Minibinder variants against a bacterial amidase

Target amidase: MISDVLVVIDLQNGVNSVDYPLVHLESVLAGVNQRIASYRDAGKSVIFVQQVDEKLVIGSDAWALMPDMDSRQDDIYVNKTHANSFYKTELPAILAGLDVQKIEFCGAQTEYCVDTTVRFAHGLGFDCYMVRGLHTTADSDLMDAGTIMAHHESLWDKRFLTFL

Starting minibinder, 70 residues: FSPEERGLTKAERQKVRQQRQARQQAISKNLNGILIKRHILKKEPDHPERAEMLAEIAQAQREIAALQAQ

Predicted structure:
Amino acid sequence: MISDVLVVIDLQNGVNSVDYPLVHLESVLAGVNQRIASYRDAGKSVIFVQQVDEKLVIGSDAWALMPDMDSRQDDIYVNKTHANSFYKTELPAILAGLDVQKIEFCGAQTEYCVDTTVRFAHGLGFDCYMVRGLHTTADSDLMDAGTIMAHHESLWDKRFLTFL
Amino acid sequence: FSPEERGLTKAERQKVRQQRQARQQAISKNLNGILIKRHILKKEPDHPERAEMLAEIAQAQREIAALQAQ
């Protein structure tokens, strides 16, 4: 099943660190690249969203997409400064220009930018989709990454998005 | 490694990758602007800024071509 657009959130070098490594990153990147290939085969757009902040400076290695990402010159790129990918970005206007109703999401981090963006997209009236496990995060002081991911999937399921 | 990365040091490969991504971002900014303006003009063909928007689209197309030639 292919939505109207694939939105890939914050799979940037600087989101993964030695102190807070993203779990299952290799398999998540491989799965995301398989989805990208499916969207290209269907003639649908791929949107890469990239966080910008004091550590993720535009043009820096930290801000850049992870080198394994299957990005192309004719893909759509959106910079954001907050967890919500819609807030103060071109994303709403881009989605309107593509006549989007159905959005598939993937990326990092599960409980931050992915969660915020999914919930806001749902609130704006989009039909949201995700392949299970195509999101990632790091262990926190309070909760391991696997628990964070499972918890959010249980909250999202049939309330904010449909798992594929 | 990509062809332009063969025989380069780690630091040189980082710079090549950074330049490629900066170019992709610059191209995308222009493409996004074209997409948005075309959508506006499709919905409102007599938009009061139509001539200005068409000129901006033409300029963005020239910028994309220049960036792709690098």

The site on the amidase centered on a stretch made mostly of loops, from Ile58 to Asp75, that included the acidic Asp61, Asp68 and Asp70. It continued across the strand from Ile76 to Asn79 to a helical surface between Glu90 and Leu98, and also took in Asn13 and Gln50.

All structures and binding outcomes here were predicted by modeling, and none was measured. Each variant was one mutation away from the template, the best design up to that point. The first template was the starting binder, which could not be placed reliably on the target.

1. Q14R ranked about level with the template. The new arginine, in the binder's first helix, lay against target Asp61, whereas the glutamine had no dependable placement. That contact brought no clear advantage, and Gln14 stayed.

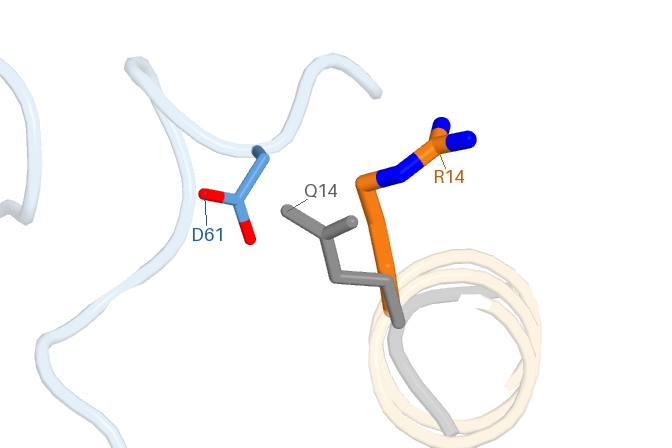
Q14R beside target Asp61, with the old side chain in gray, the new one in orange and the target in blue. Here and below, any dashes link polar atoms that lie close in one sampled model; a bond that most other predictions lack is treated as absent in the text.

2. S28N was computed to be unfavorable. The binder had no well-defined position on the target with either serine or asparagine at this first-helix site, so contacts could not explain the drop.

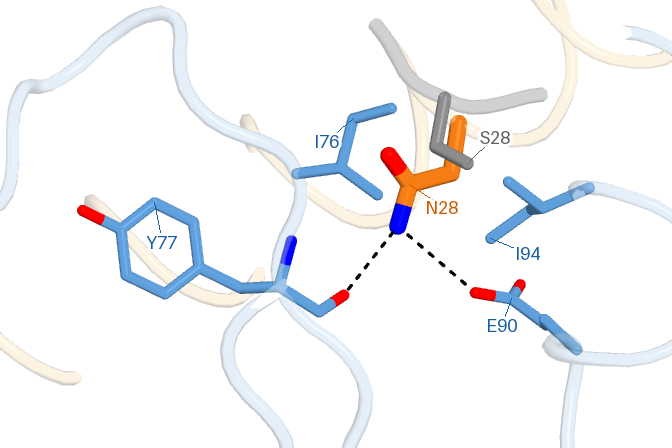
S28N with target Ile76, Tyr77, Glu90 and Ile94, the old binder overlaid on the new pose.

3. Q18P was strongly favored by the calculation and became the template. The binder now took a definite pose, with Pro18 of its first helix resting against target Ser60, Asp61 and Ala64. Proline usually strains a helix because it lacks a backbone amide hydrogen. Here its compact ring probably fitted a close approach to the target better than the longer, flexible glutamine.

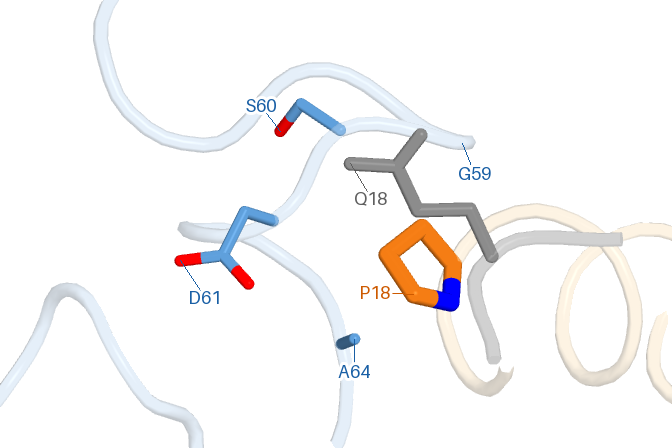
Q18P with target Gly59, Ser60, Asp61 and Ala64.

4. R13L ranked far lower than the template. The binder's Arg13 had touched target Pro67, hydrogen-bonded to its backbone and formed a salt bridge with Asp68. A leucine side chain can make neither polar interaction, which likely explained why the variant had no reliable pose.

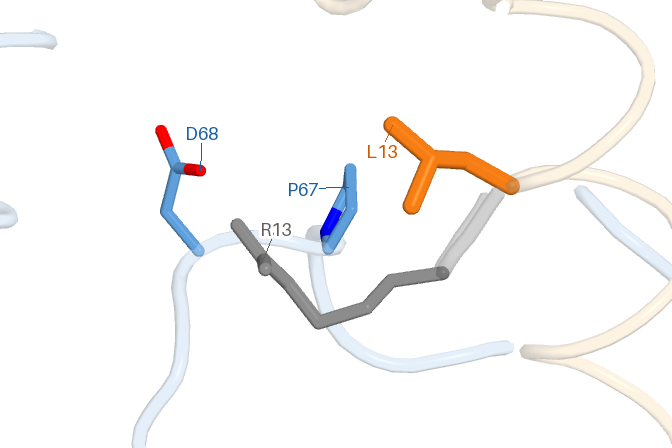
R13L near target Pro67 and Asp68.

5. The calculation strongly disfavored Q21V. Gln21 of the binder had lain against target Trp63 and Leu65 and hydrogen-bonded to the Leu65 backbone; with valine, the docking became uncertain. Although those neighbors were hydrophobic, the position seemed to need the reach and polar tip of glutamine.

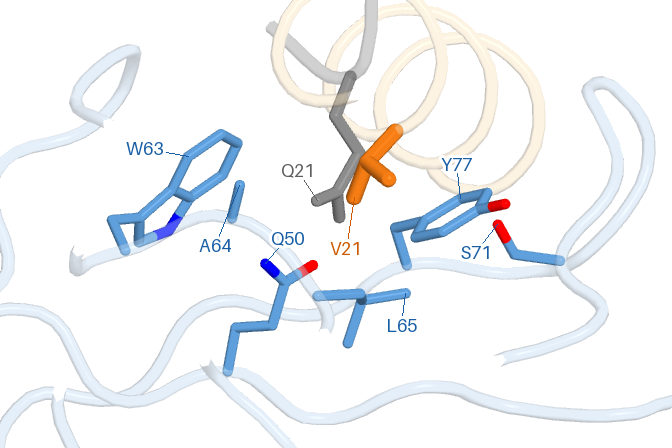
Q21V overlaid on the earlier pose, with target residues including Trp63, Ala64 and Leu65.

6. I36N was computed to be very unfavorable. The binder's Ile36, toward the far end of the first helix, had made a nonpolar contact with target Ala93. Asparagine left no trustworthy pose, plausibly because a polar amide is a poor partner for a methyl group and supports a helix less well.

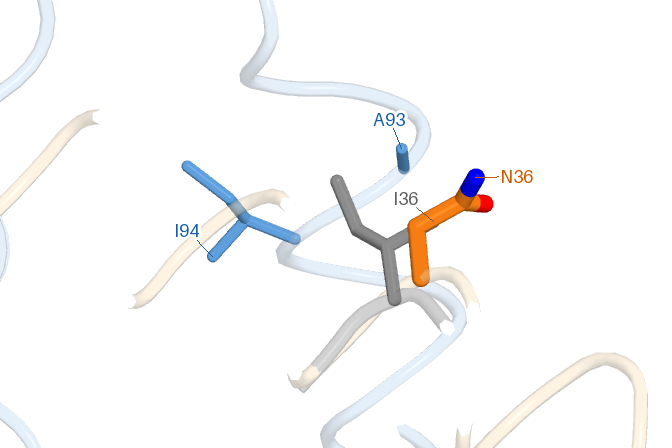
I36N beside target Ala93 and Ile94.

7. R17F ranked much lower. Arg17 of the binder had rested on target Pro67 while hydrogen-bonding to the backbone of Met66 and Met69. Exposed loop carbonyls suit the several donors of arginine, and a phenyl ring has none. Losing those bonds was the likely reason the binder no longer settled in a clear position.

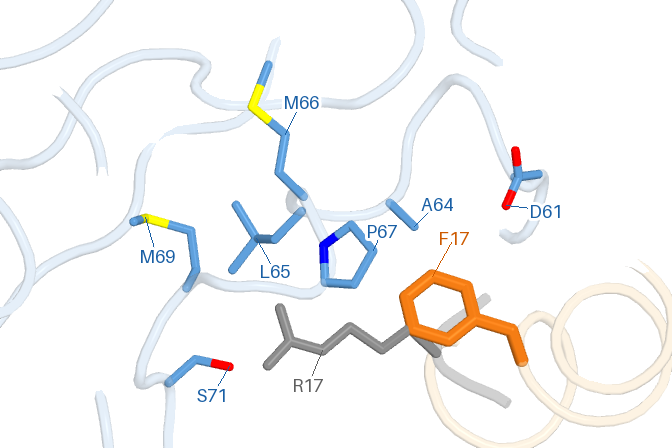
R17F with target residues including Met66, Pro67 and Met69.

8. L35H was heavily disfavored by the calculation. The binder's Leu35 had sat against Ile94, Gly97 and Leu98 on the target helix, where glycine leaves room for an incoming side chain. The flat, more polar histidine presumably matched this greasy patch badly, and the variant could not be docked with confidence.

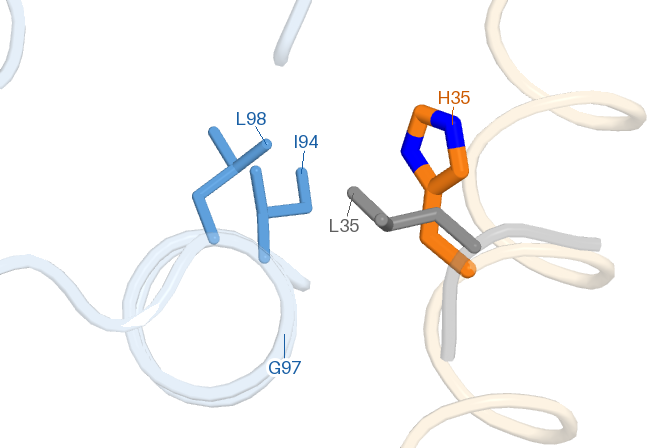
L35H with target Ile94, Gly97 and Leu98.

9. With I27N, the design ranked far lower. Both side chains touched target Gln73. Elsewhere, binder Leu35 lost contact with target Gly97, binder Gln21 gained one with target Ala64, and binder Arg6 no longer sat near the like-charged target Arg72. These mixed changes did not explain so large a drop, though the low helix propensity of asparagine may have contributed.

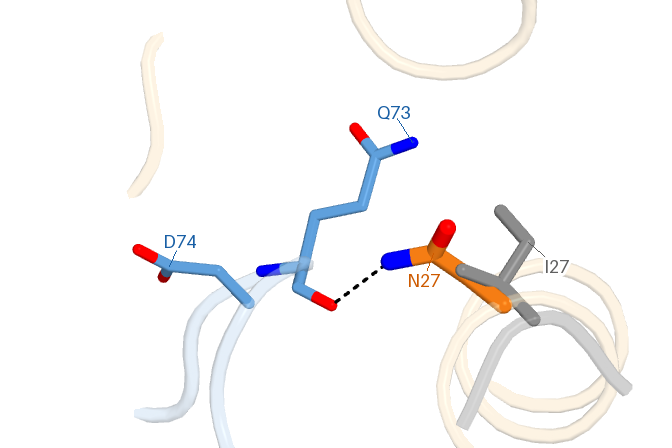
I27N near target Gln73 and Asp74.

10. Q14I was computed to be unfavorable. Isoleucine kept the glutamine's contact with target Pro67, but binder Lys10 stopped packing against target Asp68, and binder Leu35 against target Ile94. A branched, nonpolar side chain here may have subtly disturbed the seating of the helix.

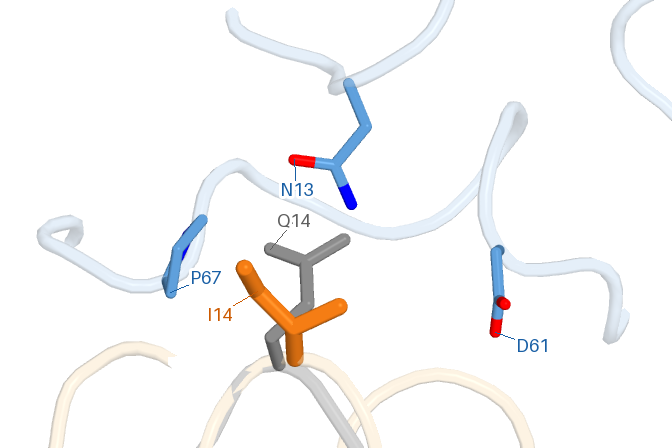
Q14I with target Asn13, Asp61 and Pro67.

11. L31R ranked far higher and joined Q18P in the template. Leucine at this first-helix position had made no consistent contact with the target, whereas arginine hydrogen-bonded to the backbone of target Gln73. The longer side chain apparently turned an idle position into another anchor on the loop.

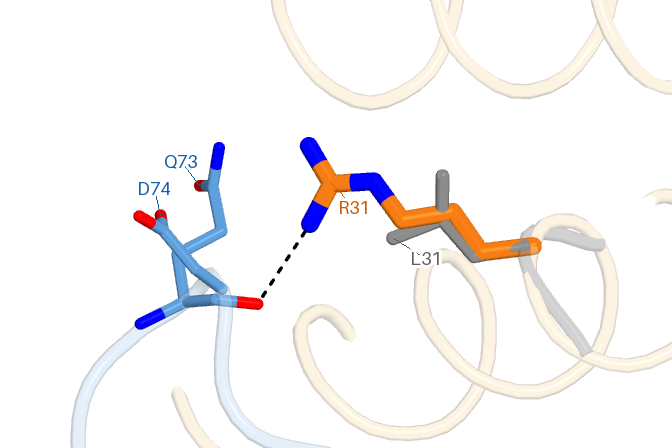
L31R beside target Gln73 and Asp74.

12. The calculation disfavored F1M. Phe1, in the binder's N-terminal loop, had leaned on target Asp70 and hydrogen-bonded to it through its own backbone. Methionine made no lasting contact, and binder Lys10 also lost its packing on target Pro67 and Asp68 and its salt bridge to the latter. The ring may have helped hold this end of the binder in place.

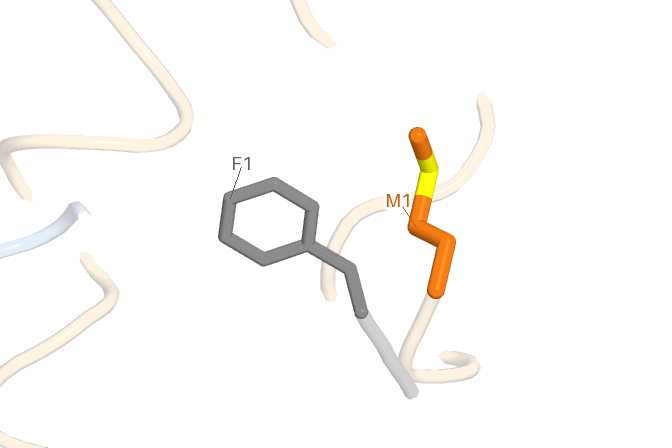
F1M, with the old binder overlaid on the new pose and no target residue near enough to draw.

13. H39D was computed to be roughly neutral, and the template kept His39. The histidine had touched target Ala96 and Gly97, while aspartate reached only Gly97. Tolerance of a smaller, negatively charged residue suggested that this edge of the interface contributed little.

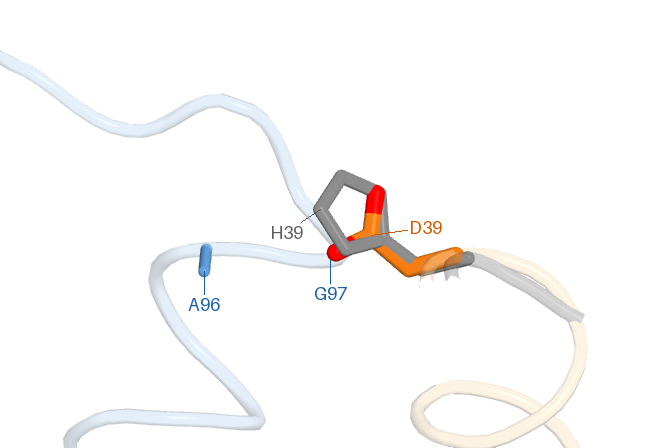
H39D near target Ala96 and Gly97.

14. F1L ranked lower than the template. As with methionine, the contacts with target Asp70 disappeared, along with those from binder Lys10 to target Pro67 and Asp68. The same result from two nonpolar replacements suggested that the size or flat shape of phenylalanine mattered more than hydrophobicity alone.

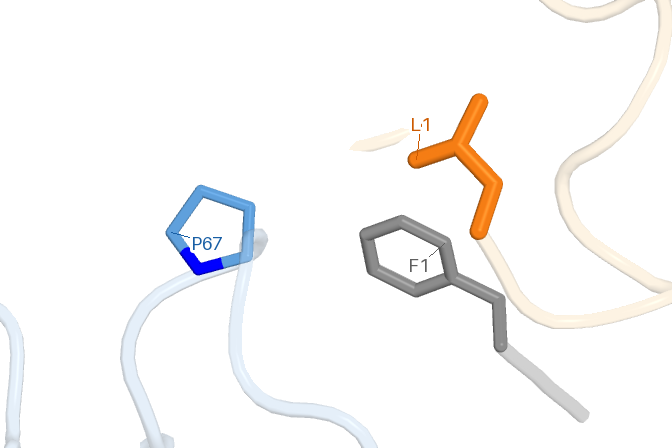
F1L with target Pro67, the old binder overlaid on the new pose.

15. Q14R, now made alongside Pro18 and Arg31, was computed to be favorable and was carried forward. Glutamine had touched only target Pro67. Arginine kept that contact, reached target Asn13 and Asp61, and formed a salt bridge with Asp61. The same mutation had made little difference in variant 1, so the charge probably paid off only once the helix was well seated.

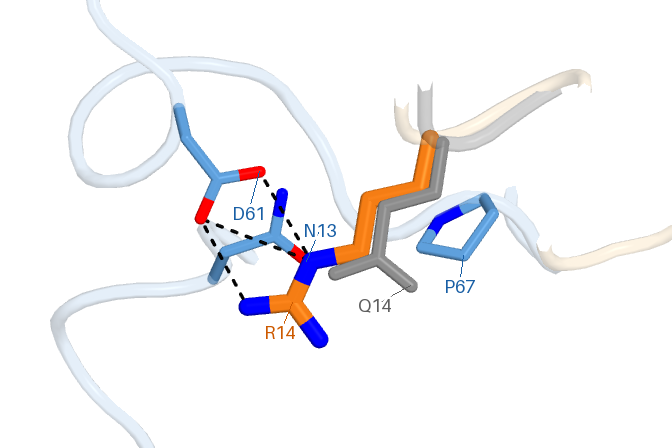
Q14R with target Asn13, Asp61 and Pro67.

16. Q24D left the ranking essentially unchanged and was not kept. Aspartate still lay against target Gln73 and Tyr77 but lacked the glutamine's hydrogen bond to the Gln73 backbone. Binder Arg14 also stopped packing against target Asp61. A new hydrogen bond from binder Gln68 to target Gln73 may have offset these losses.

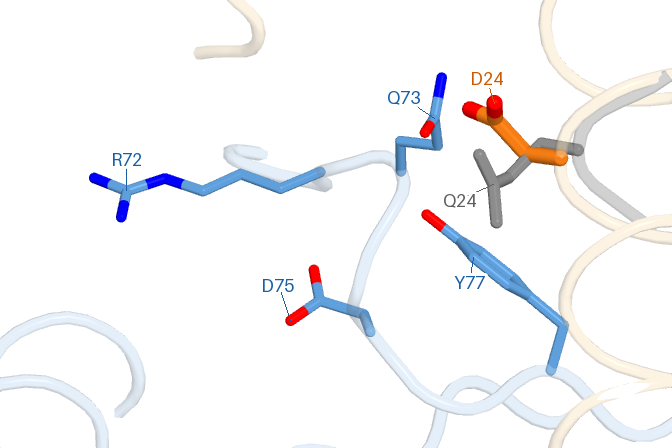
Q24D with target Arg72, Gln73, Asp75 and Tyr77.

17. P18Y was strongly disfavored by the calculation. Tyrosine met target Gly59 in place of the proline's partners Ser60, Asp61 and Ala64, and the binder shifted. Its Arg31 gained a contact with target Asp74 and its Asn32 a hydrogen bond to target Glu90, but its Lys10 came away from target Pro67 and Asp68. The large ring probably could not fit where proline had.

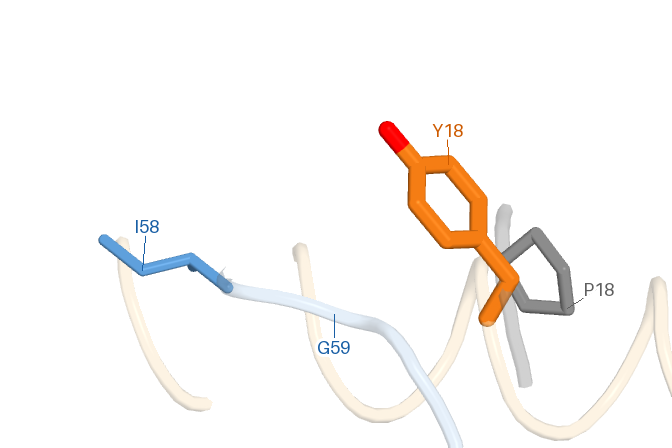
P18Y with target Ile58 and Gly59, the old binder overlaid on the new pose.

18. S28R ranked far lower. The binder's Ser28 had touched target Tyr77 and hydrogen-bonded to its backbone; arginine kept the contact without the bond, and the pose moved. Binder Gln21, Gln25 and Asn32 gained contacts with target Gly59, Ile58 and Glu90, respectively, while binder Lys10 lost its hold on target Pro67 and Asp68. Together with S28N, this suggested there was room beside the strand only for a small residue.

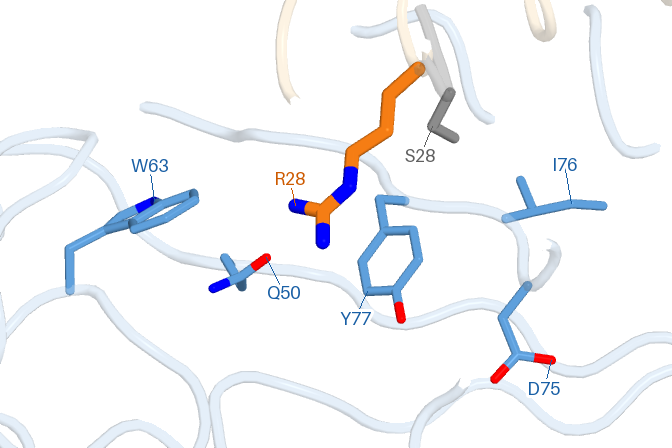
S28R with target residues including Trp63, Ile76 and Tyr77.

19. K10R was neither favored nor disfavored, so Lys10 stayed. Arginine reproduced the lysine's packing on target Pro67 and Asp68 and its salt bridge with Asp68. Binder Arg13 lost its own bridge to that aspartate, hinting that the two arginines competed for one carboxylate.

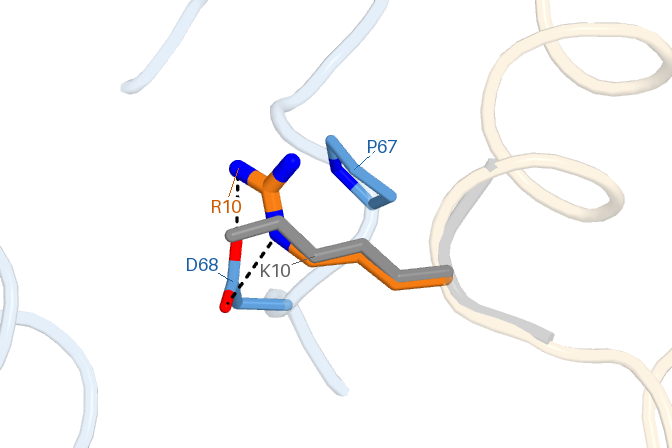
K10R beside target Pro67 and Asp68.

The best design carried Q14R, Q18P and L31R. It ranked far higher than the start and had a confidently predicted interface.

Final minibinder: FSPEERGLTKAERRKVRPQRQARQQAISKNRNGILIKRHILKKEPDHPERAEMLAEIAQAQREIAALQAQ

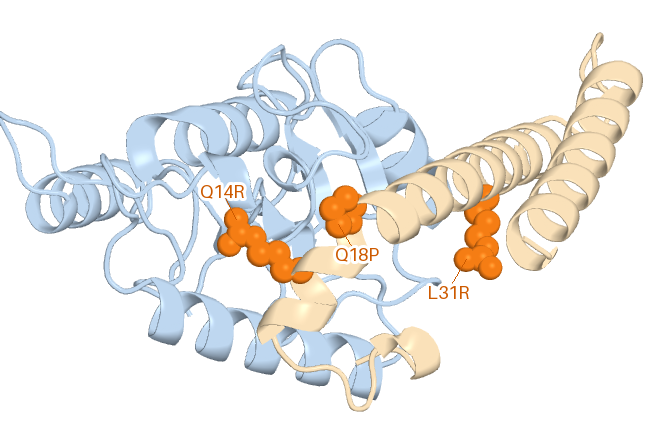
The whole final complex, with the target in pale blue, the binder in pale orange and the side chains that differ from the start as orange spheres.

Overall, the predictions favored one long binder helix whose chemistry changed along the site. At the target's acidic end they favored long, basic side chains: Lys10 and Arg13 for target Asp68, and Arg14 for target Asp61. Exposed target backbone called for hydrogen-bonding partners, supplied by binder Arg13, Arg17, Gln21, Ser28 and Arg31. Binder Gln25, bonded to target Gln50 and Asn79, and binder Asn32, bonded to the target Tyr77 backbone, extended this network but were never varied.

The calculation also favored a compact proline at binder position 18, a small serine at 28, phenylalanine at 1 and isoleucine at 27, with nonpolar Leu35 and Ile36 facing the target helix around Ile94. Binder positions 10, 24 and 39 tolerated the one substitution tried at each. The changes predicted to weaken binding most were nonpolar replacements at 13, 17 and 21, bulky side chains at 18 and 28, and polar ones at 27, 35 and 36.